Engineer: The target is an intracellular sulfur oxidation protein from Bacteria, and the sequence may be only one domain of it. The binder is an 86-residue minibinder.

Target sequence: MKKILFAVYTSPAGSIWINETFRSIFGMYGQDIEPVALLLNEAVLAVHTNCKPELCGVLPLSITFRYIEKYGTKVYAVKEDLERFDIKENEIDTHWNLQILSKSDLPEFLHSFDNVIFF

Starting binder sequence: SRSRRVRFFKRNLAGMIPFIEDVKDDEDLGEELIKWAIEQVKKQAKILLANEDDDEDREEIKEAGDIVIKKFEKLLKEVEERRRRQ

In silico complex, binder last:
């Protein structure tokens, strides 16, 4: 089984990347692939409890959260990015089941995947 | 229109560039992440070329990969030179 990392670097303000990224991730489960998400830079803003993409006419996060729960999808964010954007632990939506990496773990983490795709 | 695989490859490379530009100056991680990125571009291009028969698409894969690899190799030299001065 291939492990593929889906890295999201851009702000959720253009919320289409959230839908496209997770649509791609959820499509992989039928193809003998273990997909994993990594939120980098401004993409970490998506994890804030105040993130409401449906206000911009995009699919609500409840659909994404349902499939994360269904598949047990692993979603990571970088500690230093969360801190830079002042996202406190109690402000993270628990539906992400977010795992937090230190920046120093990034090289080993990135090397552990067969492919890494940036959105 | 061109193969969706070529467009996807180019988009992936375009997304990788700003990540590498942001981390290149990290004294602990920059050099390692640039090296990793060069190997990722080479690996992905190799997989695509193994599965692509169209001459025009093959040339686009090679050209796009080479441009990004050269960009990252230049960044790597700059990081290595800066480290030598420290």
């Amino acid at each position: 089984m291939k492990k593929i990392l889906f890295a999201v670097y851009t702000s959720p303000a253009g919320s289409i990347w959230i839908n496209e990224t997770f649509r791609s991730i959820f499509g992989m489960y039928g193809q003998d692939i273990e997909p994993v998400a990594l939120l980098l830079n401004e993409a970490v803003l998506a994890v804030h409890t105040n993130c409401k993409p449906e206000l911009c006419g995009v699919l609500p996060l409840s659909i994404t959260f349902r499939y994360i729960e269904k598949y047990g999808t692993k979603v990571y964010a970088v500690k230093e990015d969360l801190e830079r954007f002042d996202i406190k632990e109690n402000e993270i939506d628990t539906h992400w089941n977010l795992q937090i990496l230190s920046k120093s773990d990034l090289p080993e983490f990135l090397h552990s995947f067969d492919n890494v795709i940036f959105f | 229109s061109r193969s969706r695989r070529v467009r996807f490859f180019k988009r992936n490379l375009a997304g990788m560039i700003p990540f590498i530009e942001d981390v290149k100056d990290d004294e602990d991680l920059g050099e390692e992440l640039i090296k990793w990125a060069i190997e990722q571009v080479k690996k992905q291009a190799k997989i695509l070329l193994a599965n692509e028969d169209d001459d025009e698409d093959r040339e686009e894969i090679k050209e796009a990969g080479d441009i990004v690899i050269k960009k990252f190799e230049k960044l790597l030299k700059e990081v290595e030179e800066r480290r030598r001065r420290q």

Where on the target does the binder sit?

Analyst: On a patch with a greasy middle and a polar rim. The target supplies L106, P107, L110 and H111 from a helix, I117 and F118 from a strand, and Y9 from a loop, with K103 and D114 towards the edges. The binder answers with two helices. From the first, F8, N12, M16 and F19 meet the strand, and P18, F19 and D22 reach Y9. From the second, L33 and W36 cover the target's helix, while K43 and Q44 hydrogen-bond to the backbone of D114 and V116. None of this, neither the structures nor the effects of mutations, has been tested at the bench; it is all computed.

Engineer: Start with helix 1. Does R to W at position 11 improve the binder's affinity for the target?

Analyst: No, predicted affinity drops, so the starting design remains the running best. R11 makes only light contact with the target's W17, E20 and F118. W11 leans on F119 instead. That added aromatic contact doesn't pay, perhaps because a positive charge near E20 is lost.

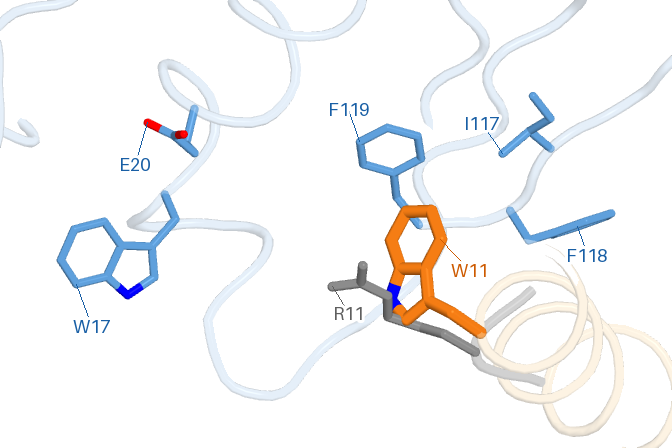
R to W at position 11, with the old side chain gray, the new one orange, and the target's W17, E20, I117, F118 and F119 blue. In every panel, a dashed line is a polar contact in that particular model; the text follows the consensus of the predictions, so the two can differ.

Engineer: Now helix 2. Does Q to N at position 40 leave binding intact?

Analyst: Yes, and the model expects it to improve. This variant becomes the running best. Q40 only grazes the target's D114, N115 and V116, whereas the side chain of N40 hydrogen-bonds to the backbone of V116. Both residues carry the same amide group, so the shorter side chain probably suits the spacing better.

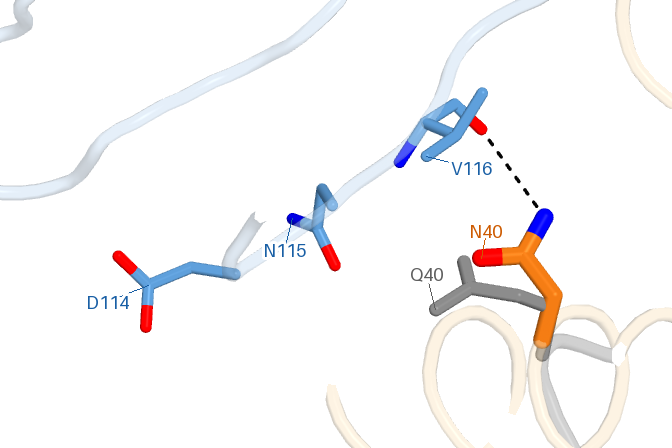
Q to N at position 40, beside the target's D114, N115 and V116.

Engineer: L29 is in the loop between the helices. Does L to Y there raise, lower or preserve binding?

Analyst: It lowers it, by prediction, and the running best stays as it is. L29 rests against the target's K103, S104 and P107. Y29 keeps S104 and P107 but loses K103. The larger, more polar side chain may simply fit this spot less well.

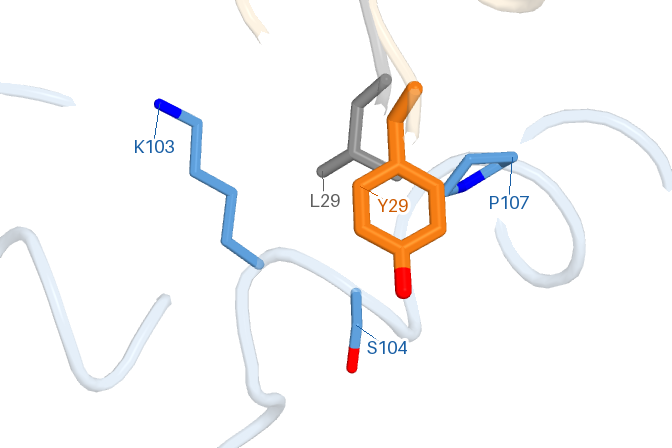
L to Y at position 29, beside the target's K103, S104 and P107.

Engineer: Is binding impaired by L to M at position 33, in helix 2?

Analyst: Yes, the prediction is that it's impaired, and the variant is set aside. L33 nestles against the target's L106 and P107. M33 holds on to P107 and trades L106 for L110. Both side chains are greasy and similar in size, so the likelier issue is shape: methionine is the more flexible of the two.

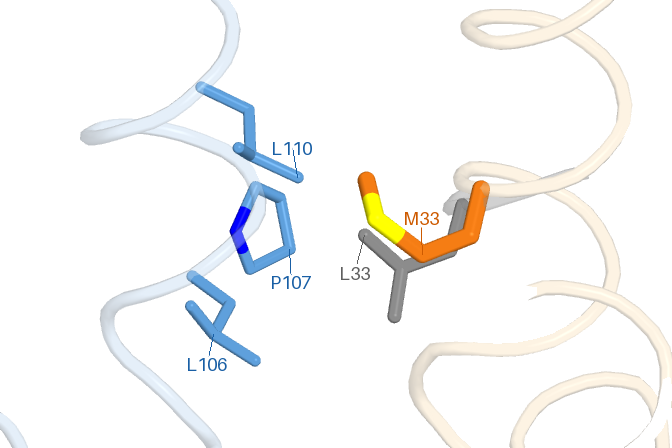
L to M at position 33, beside the target's L106, P107 and L110.

Engineer: After K to I at position 43, further along helix 2, does the binder hold the target more or less avidly?

Analyst: Much less avidly, according to the model, so K43 stays. Its side chain hydrogen-bonds to the backbone of the target's D114, and I43 has only a faint contact there. Two contacts appear elsewhere, a hydrogen bond from P18's backbone to Y9 and packing of Q44 against N115, but they don't make up for it. A likely reason is that a greasy side chain has replaced a positive charge next to an acidic residue.

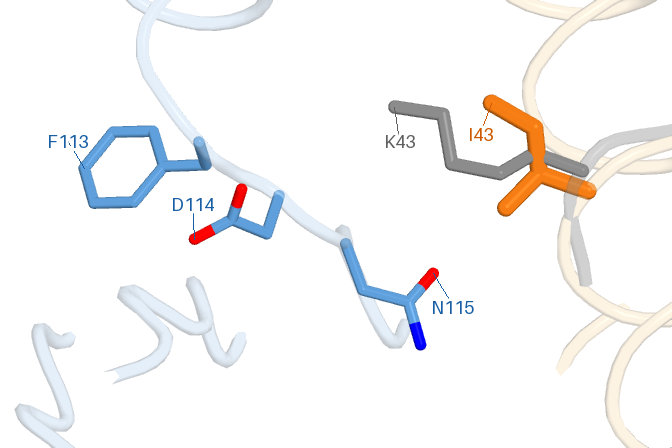
K to I at position 43, beside the target's F113, D114 and N115.

Engineer: V23 is in helix 1. Could V to G there boost the binder's avidity?

Analyst: No, the model predicts weaker binding, and the running best is unchanged. Neither V23 nor G23 has a lasting contact with the target, so the contacts don't explain the loss. Glycine is known to make helices less stable, which may be the cause.

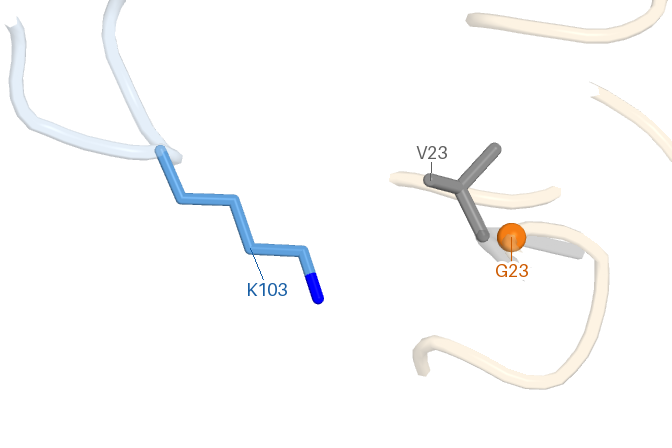
V to G at position 23, with the target's K103.

Engineer: F19 is also in helix 1. Does F to I improve affinity?

Analyst: No, predicted affinity drops sharply, and F19 is kept. F19 touches the target's Y9, L40, L106, L110 and F118, more residues than most of its neighbors reach. With I19 the model no longer settles on a reliable way of docking, so there are no new contacts to read. Isoleucine is greasy too, which suggests that the size and flatness of the aromatic ring matter here.

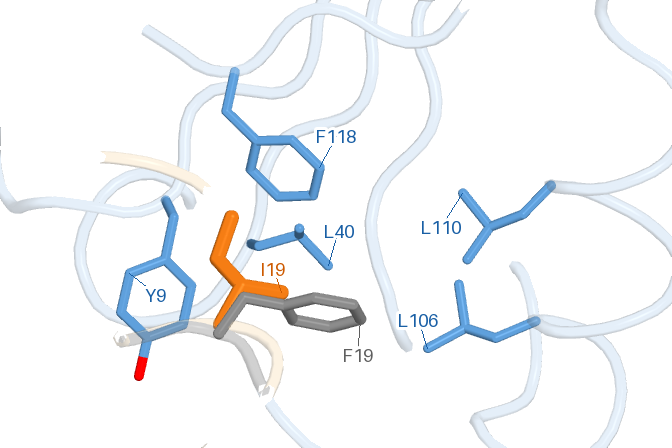
F to I at position 19, the variant laid onto the earlier design's pose, with the target's Y9, L40, L106, L110 and F118.

Engineer: Does D to N at position 22, one turn further on, leave binding intact?

Analyst: Yes, essentially untouched in the predictions. With no gain, the running best stays. D22 both hydrogen-bonds to the target's Y9 and rests against it; N22 keeps only the second contact. The hydrogen bond and the negative charge both seem dispensable here.

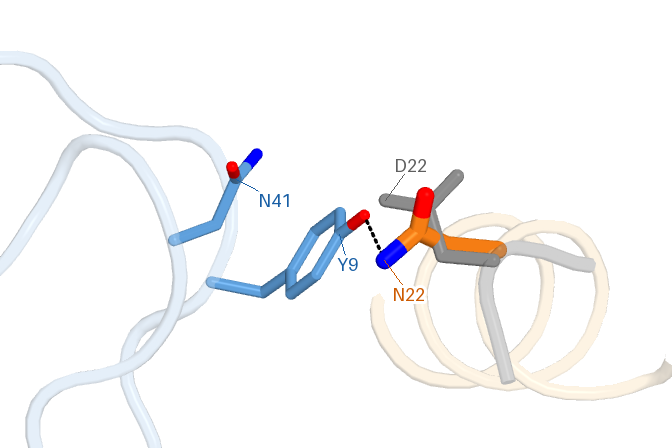
D to N at position 22, beside the target's Y9 and N41.

Engineer: Near the start of helix 1, does F to Y at position 8 raise, lower or preserve binding?

Analyst: It preserves it, as far as the model can tell, and the running best carries on. F8 lies against the target's I117, and Y8 has no lasting contact. Losing that contact at no visible cost suggests that it contributes little.

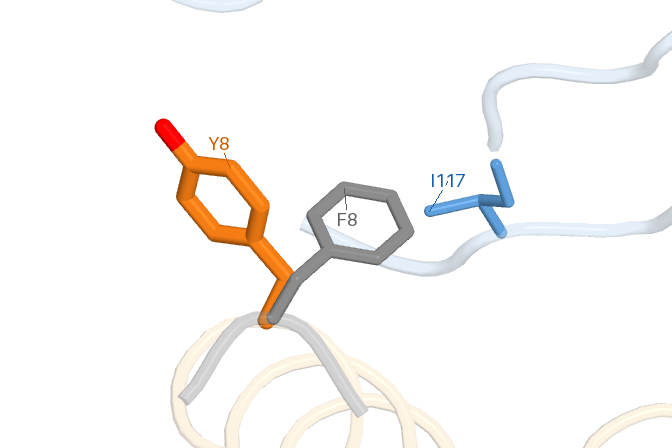
F to Y at position 8, beside the target's I117.

Engineer: Back to L33. Is binding impaired by L to A?

Analyst: Yes, severely, by prediction, and L33 remains. The leucine's contacts with the target's L106 and P107 can't be compared with new ones, because the model finds no trustworthy docking for A33. Alanine is much smaller, so it probably leaves this greasy spot underfilled. Methionine, which keeps the bulk, costs less.

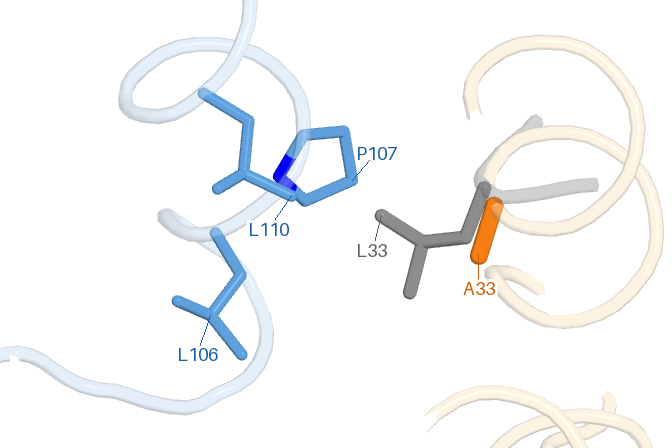
L to A at position 33, beside the target's L106, P107 and L110.

Engineer: D26 is in the loop after helix 1. With D to S there, is binding more or less avid?

Analyst: Apparently neither; modelled binding looks unchanged, and the running best stands. D26 forms a salt bridge with the target's K103, which S26 only brushes. Meanwhile the binder's D22 gains a salt bridge with the target's R84, which may offset the loss.

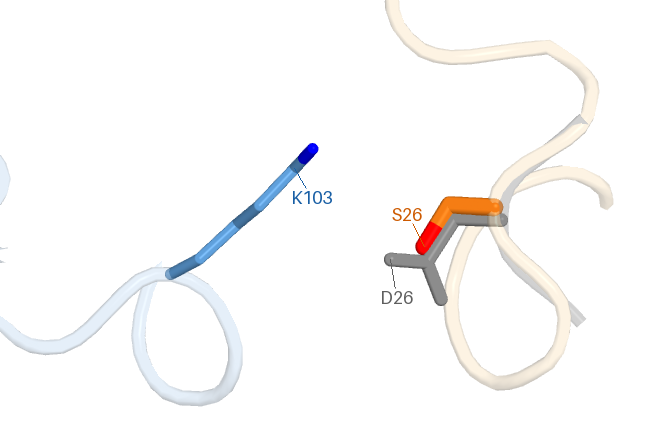
D to S at position 26, beside the target's K103.

Engineer: Could F to L at position 19 boost avidity?

Analyst: No, the model predicts much weaker binding, and F19 stays again. As with isoleucine, the predicted docking is no longer dependable, so the phenylalanine's contacts with Y9, L40, L106, L110 and F118 have no counterpart to compare. Two greasy but non-aromatic replacements now fail alike in the model, which strengthens the case for the ring.

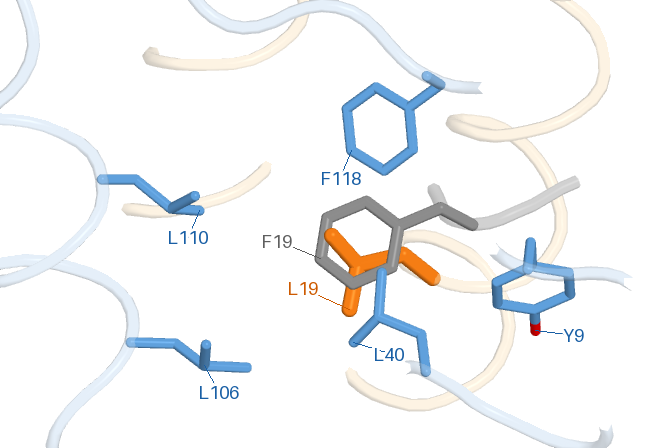
F to L at position 19, beside the target's Y9, L40, L106, L110 and F118.

Engineer: At position 43, does K to R improve affinity?

Analyst: No, predicted affinity is steady, so the running best is kept. R43 loses the hydrogen bond to the backbone of the target's D114 and makes only slight contact with D114 and N115, while Q44 now rests against N115. That hydrogen bond therefore can't be the whole story. What lysine and arginine share is a positive charge, which may be what counts near D114.

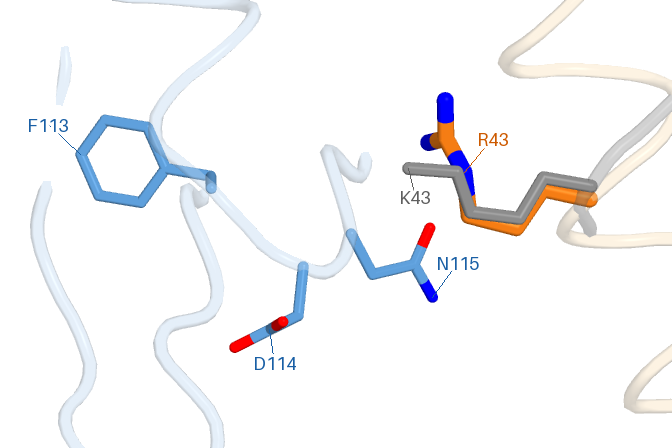
K to R at position 43, beside the target's F113, D114 and N115.

Engineer: Does K to E at the same position leave binding intact?

Analyst: No, the model has it impairing binding, and K43 remains. E43 loses the hydrogen bond to D114's backbone and keeps no lasting contact. A negative charge near acidic D114 should be unfavorable. Charge alone, though, doesn't explain why isoleucine looks worse still.

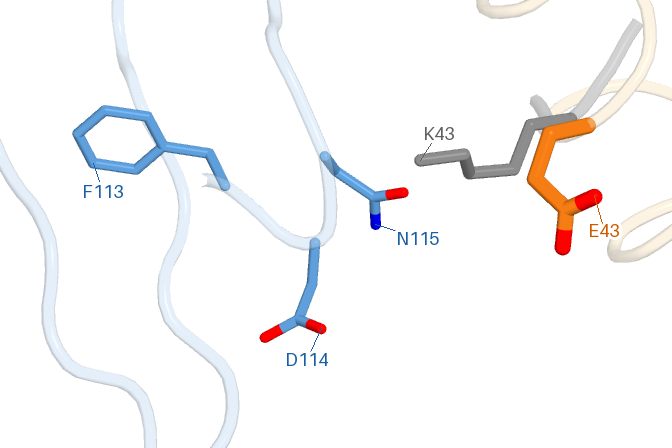
K to E at position 43, beside the target's F113, D114 and N115.

Engineer: M16 is in the middle of helix 1. Does M to E raise, lower or preserve binding?

Analyst: It lowers it drastically, by prediction, and M16 is retained. M16 lies against the target's F118. With E16 the model gives no docking worth trusting. Putting a charge where a greasy side chain meets an aromatic one is the probable fault.

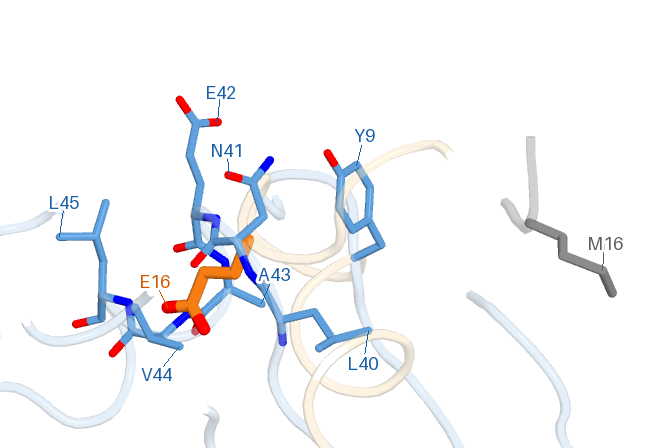
M to E at position 16, the variant laid onto the earlier design's pose, with the target's Y9, L40, N41, E42, A43, V44 and L45.

Engineer: Is binding impaired by Q to N at position 44, in helix 2?

Analyst: Not at all; the prediction is that it's enhanced, and this variant becomes the running best. Q44 hydrogen-bonds to the backbone of the target's V116. N44 keeps that bond and adds one to N115. On helix 1, N12 loses its hydrogen bond to F118's backbone, yet the balance is still favorable. The extra polar contact is a plausible reason.

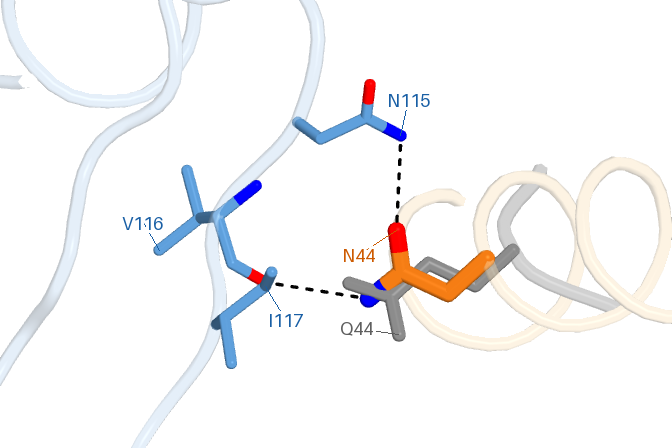
Q to N at position 44, beside the target's N115, V116 and I117.

Engineer: Then on that new background, after N to S at position 12, is binding more or less avid?

Analyst: More avid, it seems from the model, and the variant is carried forward as the running best. N12 touches the target's I117. S12 keeps that contact and also hydrogen-bonds to the backbone of F118, while D22 loses its packing against Y9. Serine's small, polar side chain appears to suit this place beside the strand.

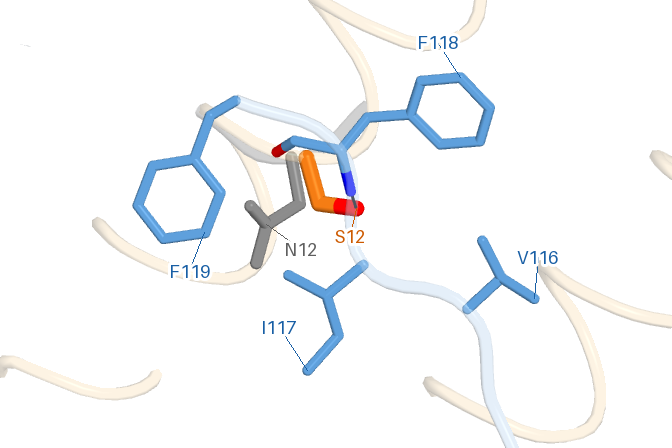
N to S at position 12, beside the target's V116, I117, F118 and F119.

Engineer: Which design is best overall, then?

Analyst: The last one, which combines Q to N at position 40, Q to N at position 44 and N to S at position 12. It is predicted to bind far better than the starting design, and its modelled interface is confident.

Final binder sequence: SRSRRVRFFKRSLAGMIPFIEDVKDDEDLGEELIKWAIENVKKNAKILLANEDDDEDREEIKEAGDIVIKKFEKLLKEVEERRRRQ

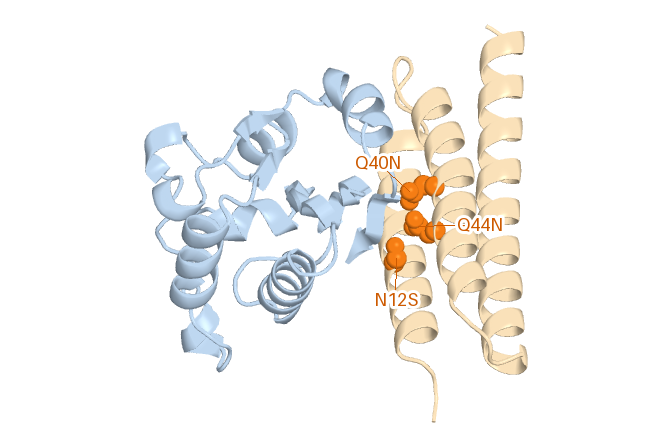
The whole final complex, target pale blue and binder pale orange, with the side chains that differ from the start as orange spheres.

Engineer: What does this target want from a binder?

Analyst: The predictions favor a greasy core with well-placed polar contacts around it. Position 19 should stay phenylalanine, since neither isoleucine nor leucine replaces it. Position 33 wants leucine: methionine is worse and alanine much worse. Position 16 should avoid the negative charge of glutamate, and position 29 favors leucine over tyrosine. W36 covers L110, H111, V116 and F118, but no mutation tests it.

Along the target's strand, short polar side chains do well: asparagine at 40 and 44, serine at 12. Each gives a predicted gain on the design before it, though how much they depend on one another is unknown. Position 43 favors a positive charge, and both isoleucine and glutamate should be avoided there.

Some positions are forgiving. Tyrosine at 8, asparagine at 22 and serine at 26 change little, even though each loses a contact, so a contact in the model is no proof of importance. Nor does a new one guarantee a gain, as tryptophan at 11 shows. And glycine at 23 is best avoided, even though that position doesn't touch the target.